# Nanobody mutations at the interface with ClpS

The target is the ATP-dependent Clp protease adaptor ClpS from Bacteroidota.

Target sequence: MKEKSKVHESIDSGKNKIWSLTLYNDDIHTFDYVIKALIEVCGHDFVQAEQCAFITHYKGRCQVRTGEREDLKPMKERLVVKELKAIIE

Starting nanobody, numbered sequentially along the chain: QVQLQESGGGLVQAGGSLRLSCAASGQISGILAMGWFRQAPGKEREFVALILRRSGITYYADSVQGRFTISRDNAETTVYLQMNSLKPEDTAVYYCAAGEGETYLGLNFFKYWGQGTQVTVSS

Structure prediction before any mutation:
């Protein structure tokens, strides 16, 4: 019965744009590693991080945060230091 | 290090119900999710349902949505599959499966499998 995680599919125009931080799948990190990283870097609770890890696994990618680009940039940089594939888009 | 034991299979008439159980034992602290798959003769094994162990969030294949319910006990060591409104096309060997947090994100998640229990739905 239960269904999908939340999605952030629309982007407003201009300087009011809401950005997305997206995590992409890889074959060099474990579920535990990714879950811990999302909690530490993106402020997820365990349930949110677990869901995002499963979405990333099955769908190839998951929006892990939204917001202003300046707020997302340090999060992206921390994920990249952990060798995770993360993009602001 | 994780053993899965299914029970509850059998023969039932169309429209009937069955409840499958799967008991997990061994080093289960690392298990993130448990689920059910099925395989009919001559067909590929297909996903049926899963439940995230700690959160209890569930996912179902479209073919069973609304008819099957996956659940777990309070100790999170046994999962159940309640199968209602059974149809002949539900006939299959049903397998319990589990995957752990040490699984690499890019690999198949479900690593542990039971031996299967036969469900036969007569018309």
């Amino acid at each position: 019965m239960k269904e999908k995680s939340k999605v952030h599919e629309s982007i407003d125009s201009g300087k009011n744009k809401i950005w997305s931080l997206t995590l992409y799948n890889d074959d060099i990190h474990t579920f535990d590693y990714v879950i811990k990283a999302l909690i530490e870097v993106c402020g997820h609770d365990f349930v949110q991080a677990e869901q995002c890890a499963f979405i990333t696994h099955y769908k190839g990618r998951c929006q892990v945060r939204t917001g202003e680009r300046e707020d997302l940039k340090p999060m992206k940089e921390r994920l990249v230091v952990k060798e995770l594939k993360a993009i602001i888009e | 290090q994780v053993q899965l034991q299914e029970s509850g299979g059998g023969l039932v008439q169309a429209g009937g119900s069955l409840r499958l159980s799967c008991a997990a034992s061994g080093q289960i602290s690392g298990i993130l999710a448990m689920g059910w798959f099925r395989q009919a003769p001559g067909k590929e094994r297909e996903f049926v349902a899963l439940i995230l162990r700690r959160s209890g969030i569930t996912y179902y294949a479209d073919s069973v949505q609304g008819r099957f319910t996956i659940s777990r006990d309070n100790a999170e060591t046994t999962v159940y599959l309640q199968m209602n409104s059974l149809k002949p096309e539900d006939t299959a060997v049903y397998y319990c499966a589990a995957g752990e947090g040490e699984t690499y994100l890019g690999l198949n998640f479900f690593k542990y499998w039971g031996q299967g229990t036969q469900v036969t739905v007569s018309s």

All structures and binding outcomes here are computed predictions, not experimental measurements.

## 1. Gly101Ala and Phe109Trp

In the binder's CDR3, Gly101 forms backbone hydrogen bonds with target Phe31 and Asp32, while Phe109 rests against target Phe31, Phe54 and His57. The predicted consequence for complex formation is a large loss. No reliable pose emerges. Tryptophan may be too bulky here, but the mutations are not separated.

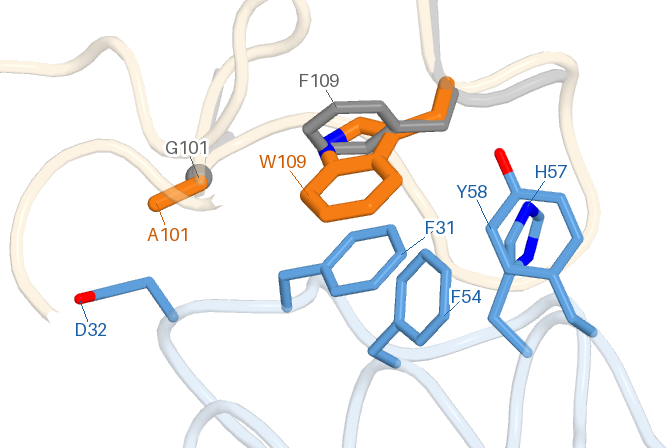
Phe109Trp and Gly101Ala near target Phe31, Asp32, Phe54 and His57, with old side chains gray, new ones orange and target residues blue. Here and below, any dashes link polar atoms that lie close in one sampled model; the description keeps to bonds found in a majority of the models.

## 2. Arg54Lys, Leu105Phe and Gly106His

Arg54 in CDR2 contacts target Phe46. Leu105 sits among target Asn25, Phe31, Ala53, Thr56 and His57, and the Gly106 backbone bonds to target Asp26. This variant is predicted to bind far less tightly than the baseline, still the starting nanobody. Its placement is uncertain; rings at 105 and 106 could crowd a closely fitted loop.

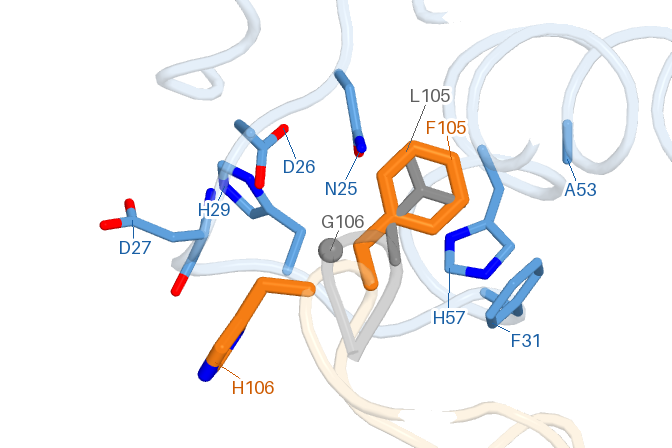
Leu105Phe and Gly106His with target Asn25, Asp26, Phe31 and His57.

## 3. Thr58Gly, Thr103Leu and Leu105Trp

Binder Thr58 has no steady target contact, Thr103 meets target Phe31 through packing and a backbone hydrogen bond, and Leu105 occupies the neighbouring pocket. The model indicates a greatly weakened interface. Again no pose is dependable, consistent with the pocket disfavoring aromatic rings, although the other mutations may contribute.

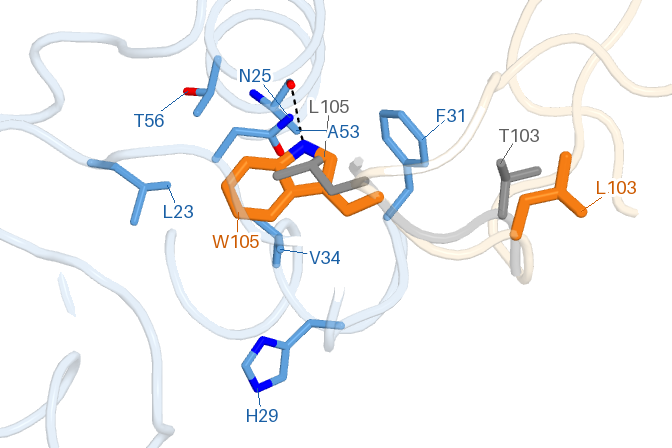
Leu105Trp and Thr103Leu with target Asn25, Phe31, Val34 and Ala53.

## 4. Tyr104Lys and Asn108Pro

Tyr104 lies along target Ile28, His29 and Thr30, whereas Asn108 makes no lasting contact. With these mutations, predicted affinity climbs, and this design becomes the baseline. Lys104 hydrogen-bonds to the backbone of target Ile28 and touches Thr30, Pro108 grazes target His57, and binder Ser55 loses its packing on target Val47. Lysine may suit the acidic target loop, and proline may stiffen CDR3.

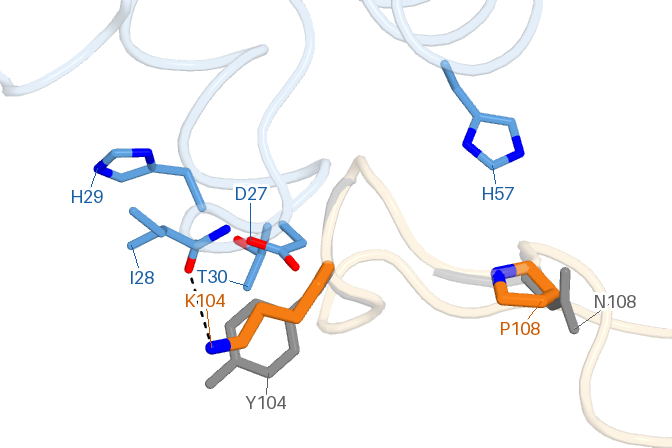
Tyr104Lys and Asn108Pro with target Ile28, His29, Thr30 and His57.

## 5. Gly101Lys and Lys104Val

Gly101 pairs with the target backbone at Phe31 and Asp32, and Lys104 bonds to target Ile28. The computed effect on complex formation is negligible, and the baseline stays. Lys101 keeps the backbone bonds and leans on target Asp32, while Val104 contacts target Asp27 and Ile28. Position 101 can therefore apparently accommodate a long side chain.

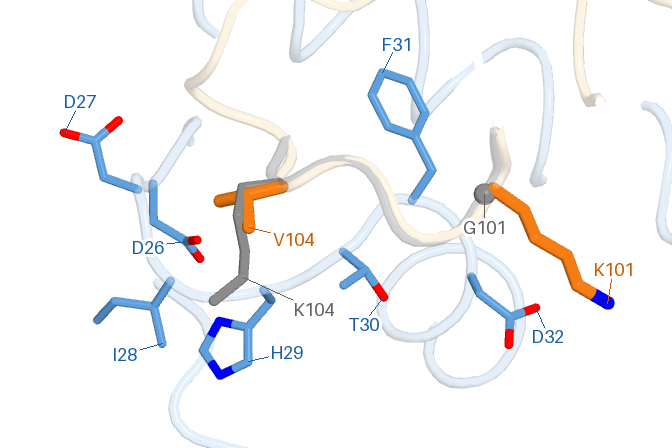
Lys104Val and Gly101Lys with target Asp27, Ile28, Phe31 and Asp32.

## 6. Gly106Ser and Phe110Tyr

Gly106 bonds backbone to backbone with target Asp26, and Phe110 only brushes target Tyr58. The variant is expected to bind much less tightly than the baseline. Ser106 bonds to the Asp26 backbone and touches target Asp27, but the main-chain pairing and Lys104's bond to target Ile28 disappear. Tyr110 remains peripheral, suggesting that the loop needs glycine's conformational freedom at 106.

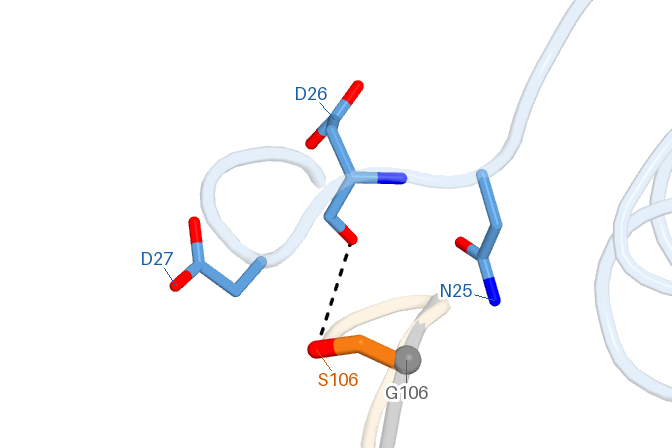
Gly106Ser with target Asn25, Asp26 and Asp27.

## 7. Arg54Met

Binder Arg54 lies against target Phe46. In the model, methionine leaves the interface about as strong, and the baseline is kept. Met54 makes the same contact, so chain length probably matters more here than charge.

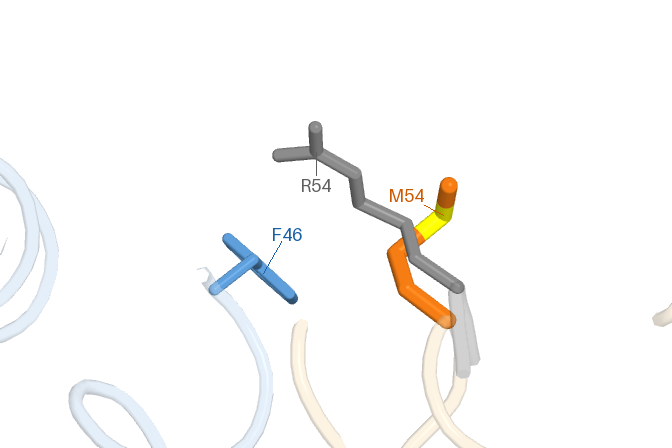
Arg54Met with target Phe46.

## 8. Leu32Tyr and Gly101Leu

Leu32 in CDR1 contacts target Phe31 and Phe54, and Gly101 bonds to the target backbone at Phe31 and Asp32. Predicted affinity falls steeply, with no credible pose. Since 101 accepts lysine, crowding by Tyr32 is a plausible cause, though branched leucine may also fit poorly.

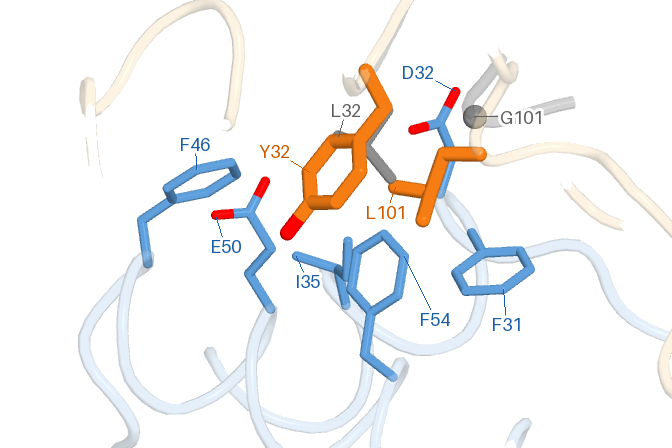
Leu32Tyr and Gly101Leu, laid onto the earlier design's pose, with target Phe31, Asp32, Glu50 and Phe54.

## 9. Gly101Lys, Phe109Thr and Phe110Ser

Gly101 provides its backbone bonds, Phe109 covers target Phe31, Phe54 and His57, and Phe110 skims target Tyr58. The result is a large predicted loss in complex formation. The binder has no settled position. Lys101 is tolerated in design 5, so replacing the phenylalanines with small polar residues more likely removes needed hydrophobic packing.

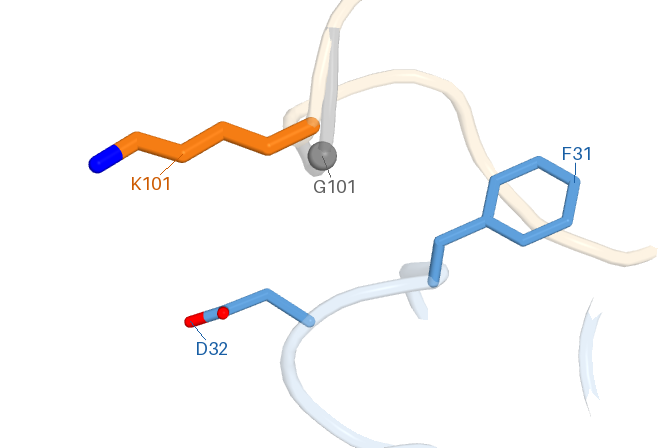
Gly101Lys with target Phe31 and Asp32.

## 10. Pro108His

Pro108 makes only glancing contact with target His57. The histidine variant is predicted to bind less tightly than the baseline. His108 has no steady partner on the target. So little contact is lost that proline's value probably lies in shaping the loop.

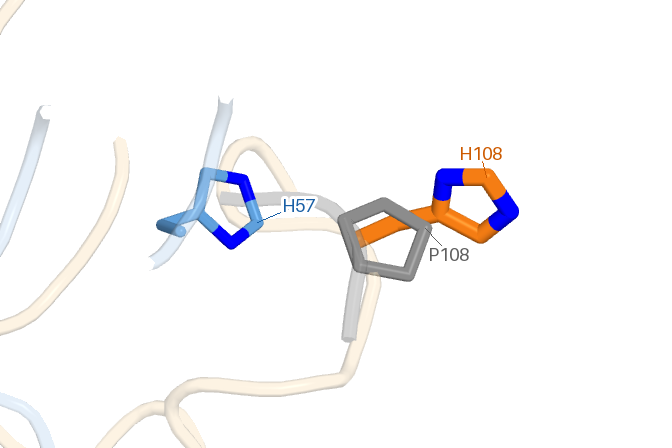
Pro108His with target His57.

## 11. Ser55Gln

Ser55 in CDR2 lightly touches target Val47 and Glu50. According to the model, glutamine weakens the interface. Gln55 reaches target Phe46 and Val47, so added contact brings no benefit; a polar amide may be poorly suited to these nonpolar neighbours.

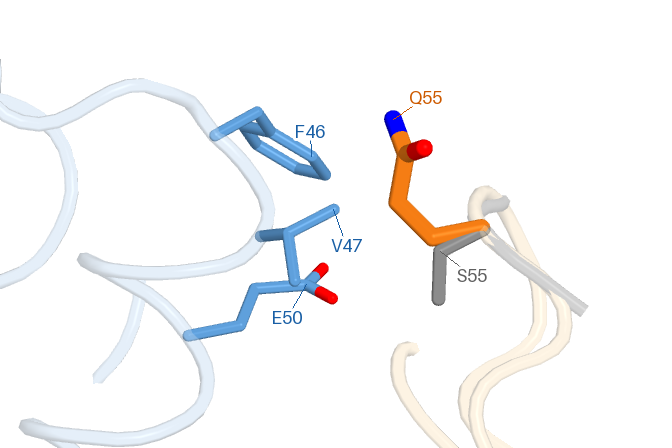
Ser55Gln with target Phe46, Val47 and Glu50.

## 12. Leu52Ile, Tyr59Trp and Leu105Val

Leu52 rests on target Glu50 and Phe54, Tyr59 hydrogen-bonds to target Gln51, and Leu105 fills its pocket. Here computed affinity slips. Ile52 keeps the same partners, while Trp59 trades the hydrogen bond for packing on target Phe54, Ile55 and Tyr58. Val105 retains its backbone bonds and meets target Val34, but no longer reaches Asn25, Ala53 or Thr56. Lys104 also loses its bond to target Ile28. An underfilled pocket is one possible explanation.

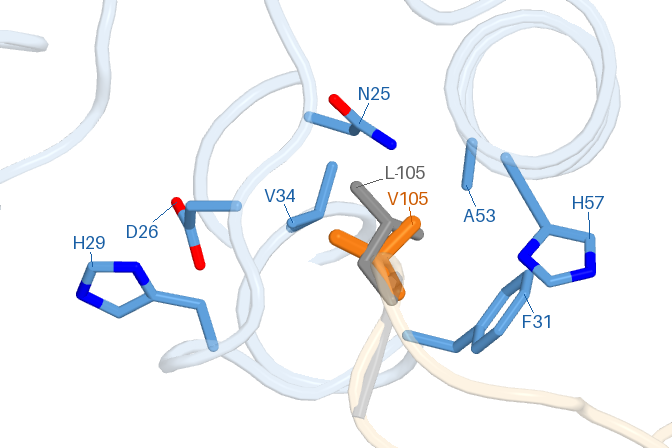
Leu105Val with target Asn25, Phe31, Val34, Ala53 and His57.

## 13. Leu52Phe

Leu52 sits against Glu50 and Phe54 on a target helix. The modelled consequence for complex formation is a gain, and Phe52 joins the baseline. It keeps both partners. Binder Leu50 and Tyr59 now contact target Phe54, while binder Leu32 and Phe109 leave it. The larger ring seems to reorganize packing favorably around this aromatic residue.

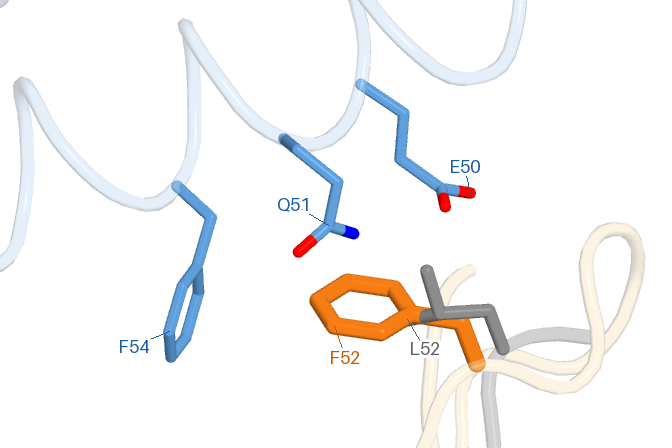
Leu52Phe with target Glu50, Gln51 and Phe54.

## 14. Leu32Tyr and Thr103Val

Leu32 now contacts target Phe31 and Glu50, and Thr103 packs and bonds against target Phe31. This variant is expected to bind far less tightly than the baseline. As in design 8, no trustworthy pose forms. Tyrosine at 32 is the shared mutation and may be too large, though it is never tested alone.

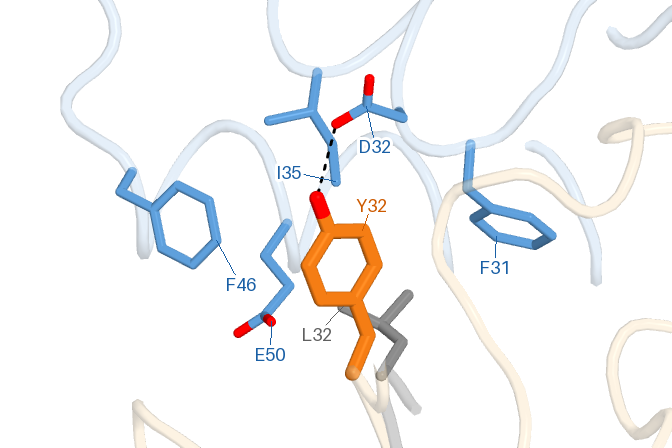
Leu32Tyr with target Phe31, Asp32, Ile35 and Glu50.

## 15. Leu105Met, Leu107Arg and Phe109Leu

Leu105 occupies the pocket, Leu107 grazes target Asp27 and His57, and Phe109 contacts target Phe31 and His57. The model reports a stronger interface, and all three mutations enter the baseline. Met105 adds packing on target Thr30 and Val34, and its backbone bonds to target Asn25 as well as His29 and His57. Arg107 lies against target Asp27, to which Gly106 gains a hydrogen bond, and Leu109 contacts target Phe31 and Phe54. Flexible methionine may fill the pocket better and arginine may complement the acidic loop, but their contributions cannot be separated.

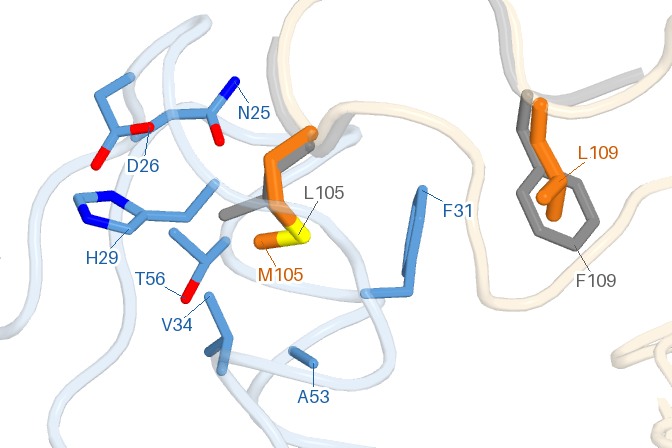
Leu105Met and Phe109Leu with target Asn25, Phe31, Val34, Ala53 and Thr56.

## 16. Tyr59Phe, Glu102Arg and Gly106Val

Tyr59 contacts target Phe54, Glu102 brushes target Thr30 and Asp32, and Gly106 bonds to target Asp26 and Asp27. With these substitutions, predicted affinity drops sharply. Phe59 and Arg102 keep their predecessors' contacts, but Val106 loses its hydrogen bonds and merely touches Asp27, which Arg107 leaves. This again points to a need for glycine at 106.

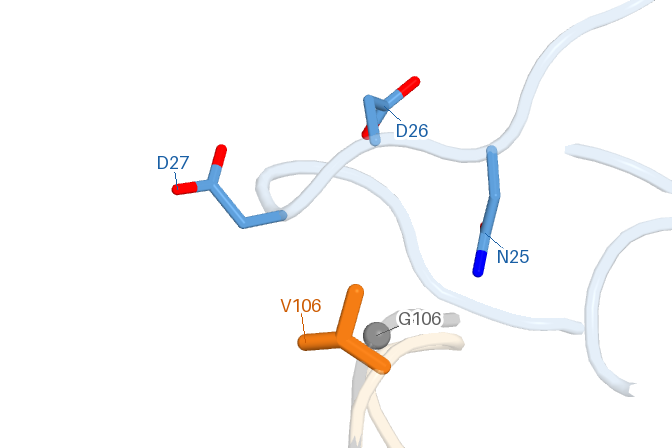
Gly106Val with target Asn25, Asp26 and Asp27.

## 17. Gly101Lys

Gly101 still pairs with the backbone of target Phe31 and Asp32. Lysine makes essentially no difference to predicted complex formation, so glycine stays. Lys101 preserves the pairing and touches Asp32; binder Phe52 and Ser55 gain contacts with target Gln51 and Val47, respectively, while Gly106 loses its bond to target Asp27. These changes may offset one another.

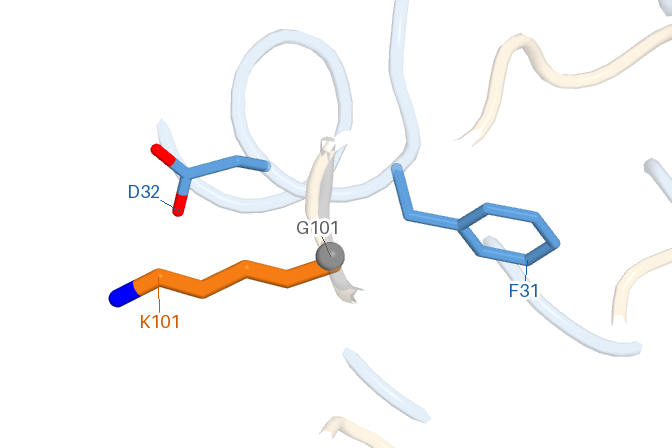
Gly101Lys with target Phe31 and Asp32.

## What the predictions favor

Design 15 is the best overall, with a confidently modelled interface and far stronger predicted binding than the start. It carries Leu52Phe, Tyr104Lys, Leu105Met, Leu107Arg, Asn108Pro and Phe109Leu.

Final sequence: QVQLQESGGGLVQAGGSLRLSCAASGQISGILAMGWFRQAPGKEREFVALIFRRSGITYYADSVQGRFTISRDNAETTVYLQMNSLKPEDTAVYYCAAGEGETKMGRPLFKYWGQGTQVTVSS

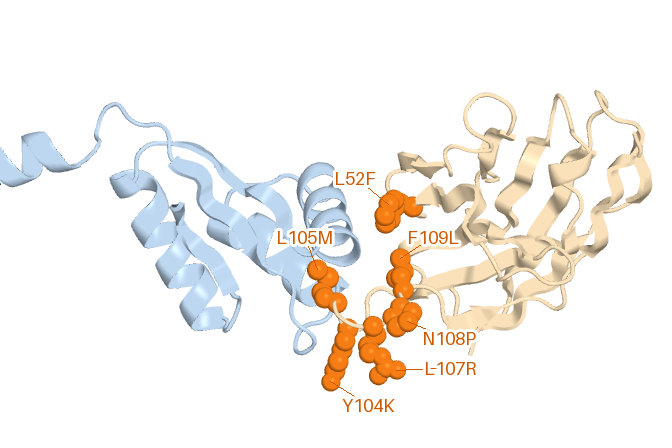
The whole final complex, with the target pale blue, the binder pale orange and side chains differing from the start as orange spheres.

The predictions favor a CDR3 whose backbone, at 101, 103, 105 and 106, hydrogen-bonds along the target stretch from Asn25 to Asp32. Position 105 anchors it, apparently best with a long, flexible, nonpolar side chain. Glycine is favored at 106 and proline at 108, while basic residues at 104 and 107 are compatible with the acidic target loop. Around target Phe31 and Phe54, the preferred binder residues are hydrophobic: leucine at 32 and 109, and phenylalanine at 52. Serine suits 55, where it finally hydrogen-bonds to target Glu50. Position 54 tolerates methionine, and 101 tolerates lysine.

Histidine at 108 and glutamine at 55 each lower predicted affinity on their own. Also best avoided, although seen only alongside other mutations, are tyrosine at 32, aromatic rings or valine at 105, tryptophan or threonine at 109, and side chains at 106.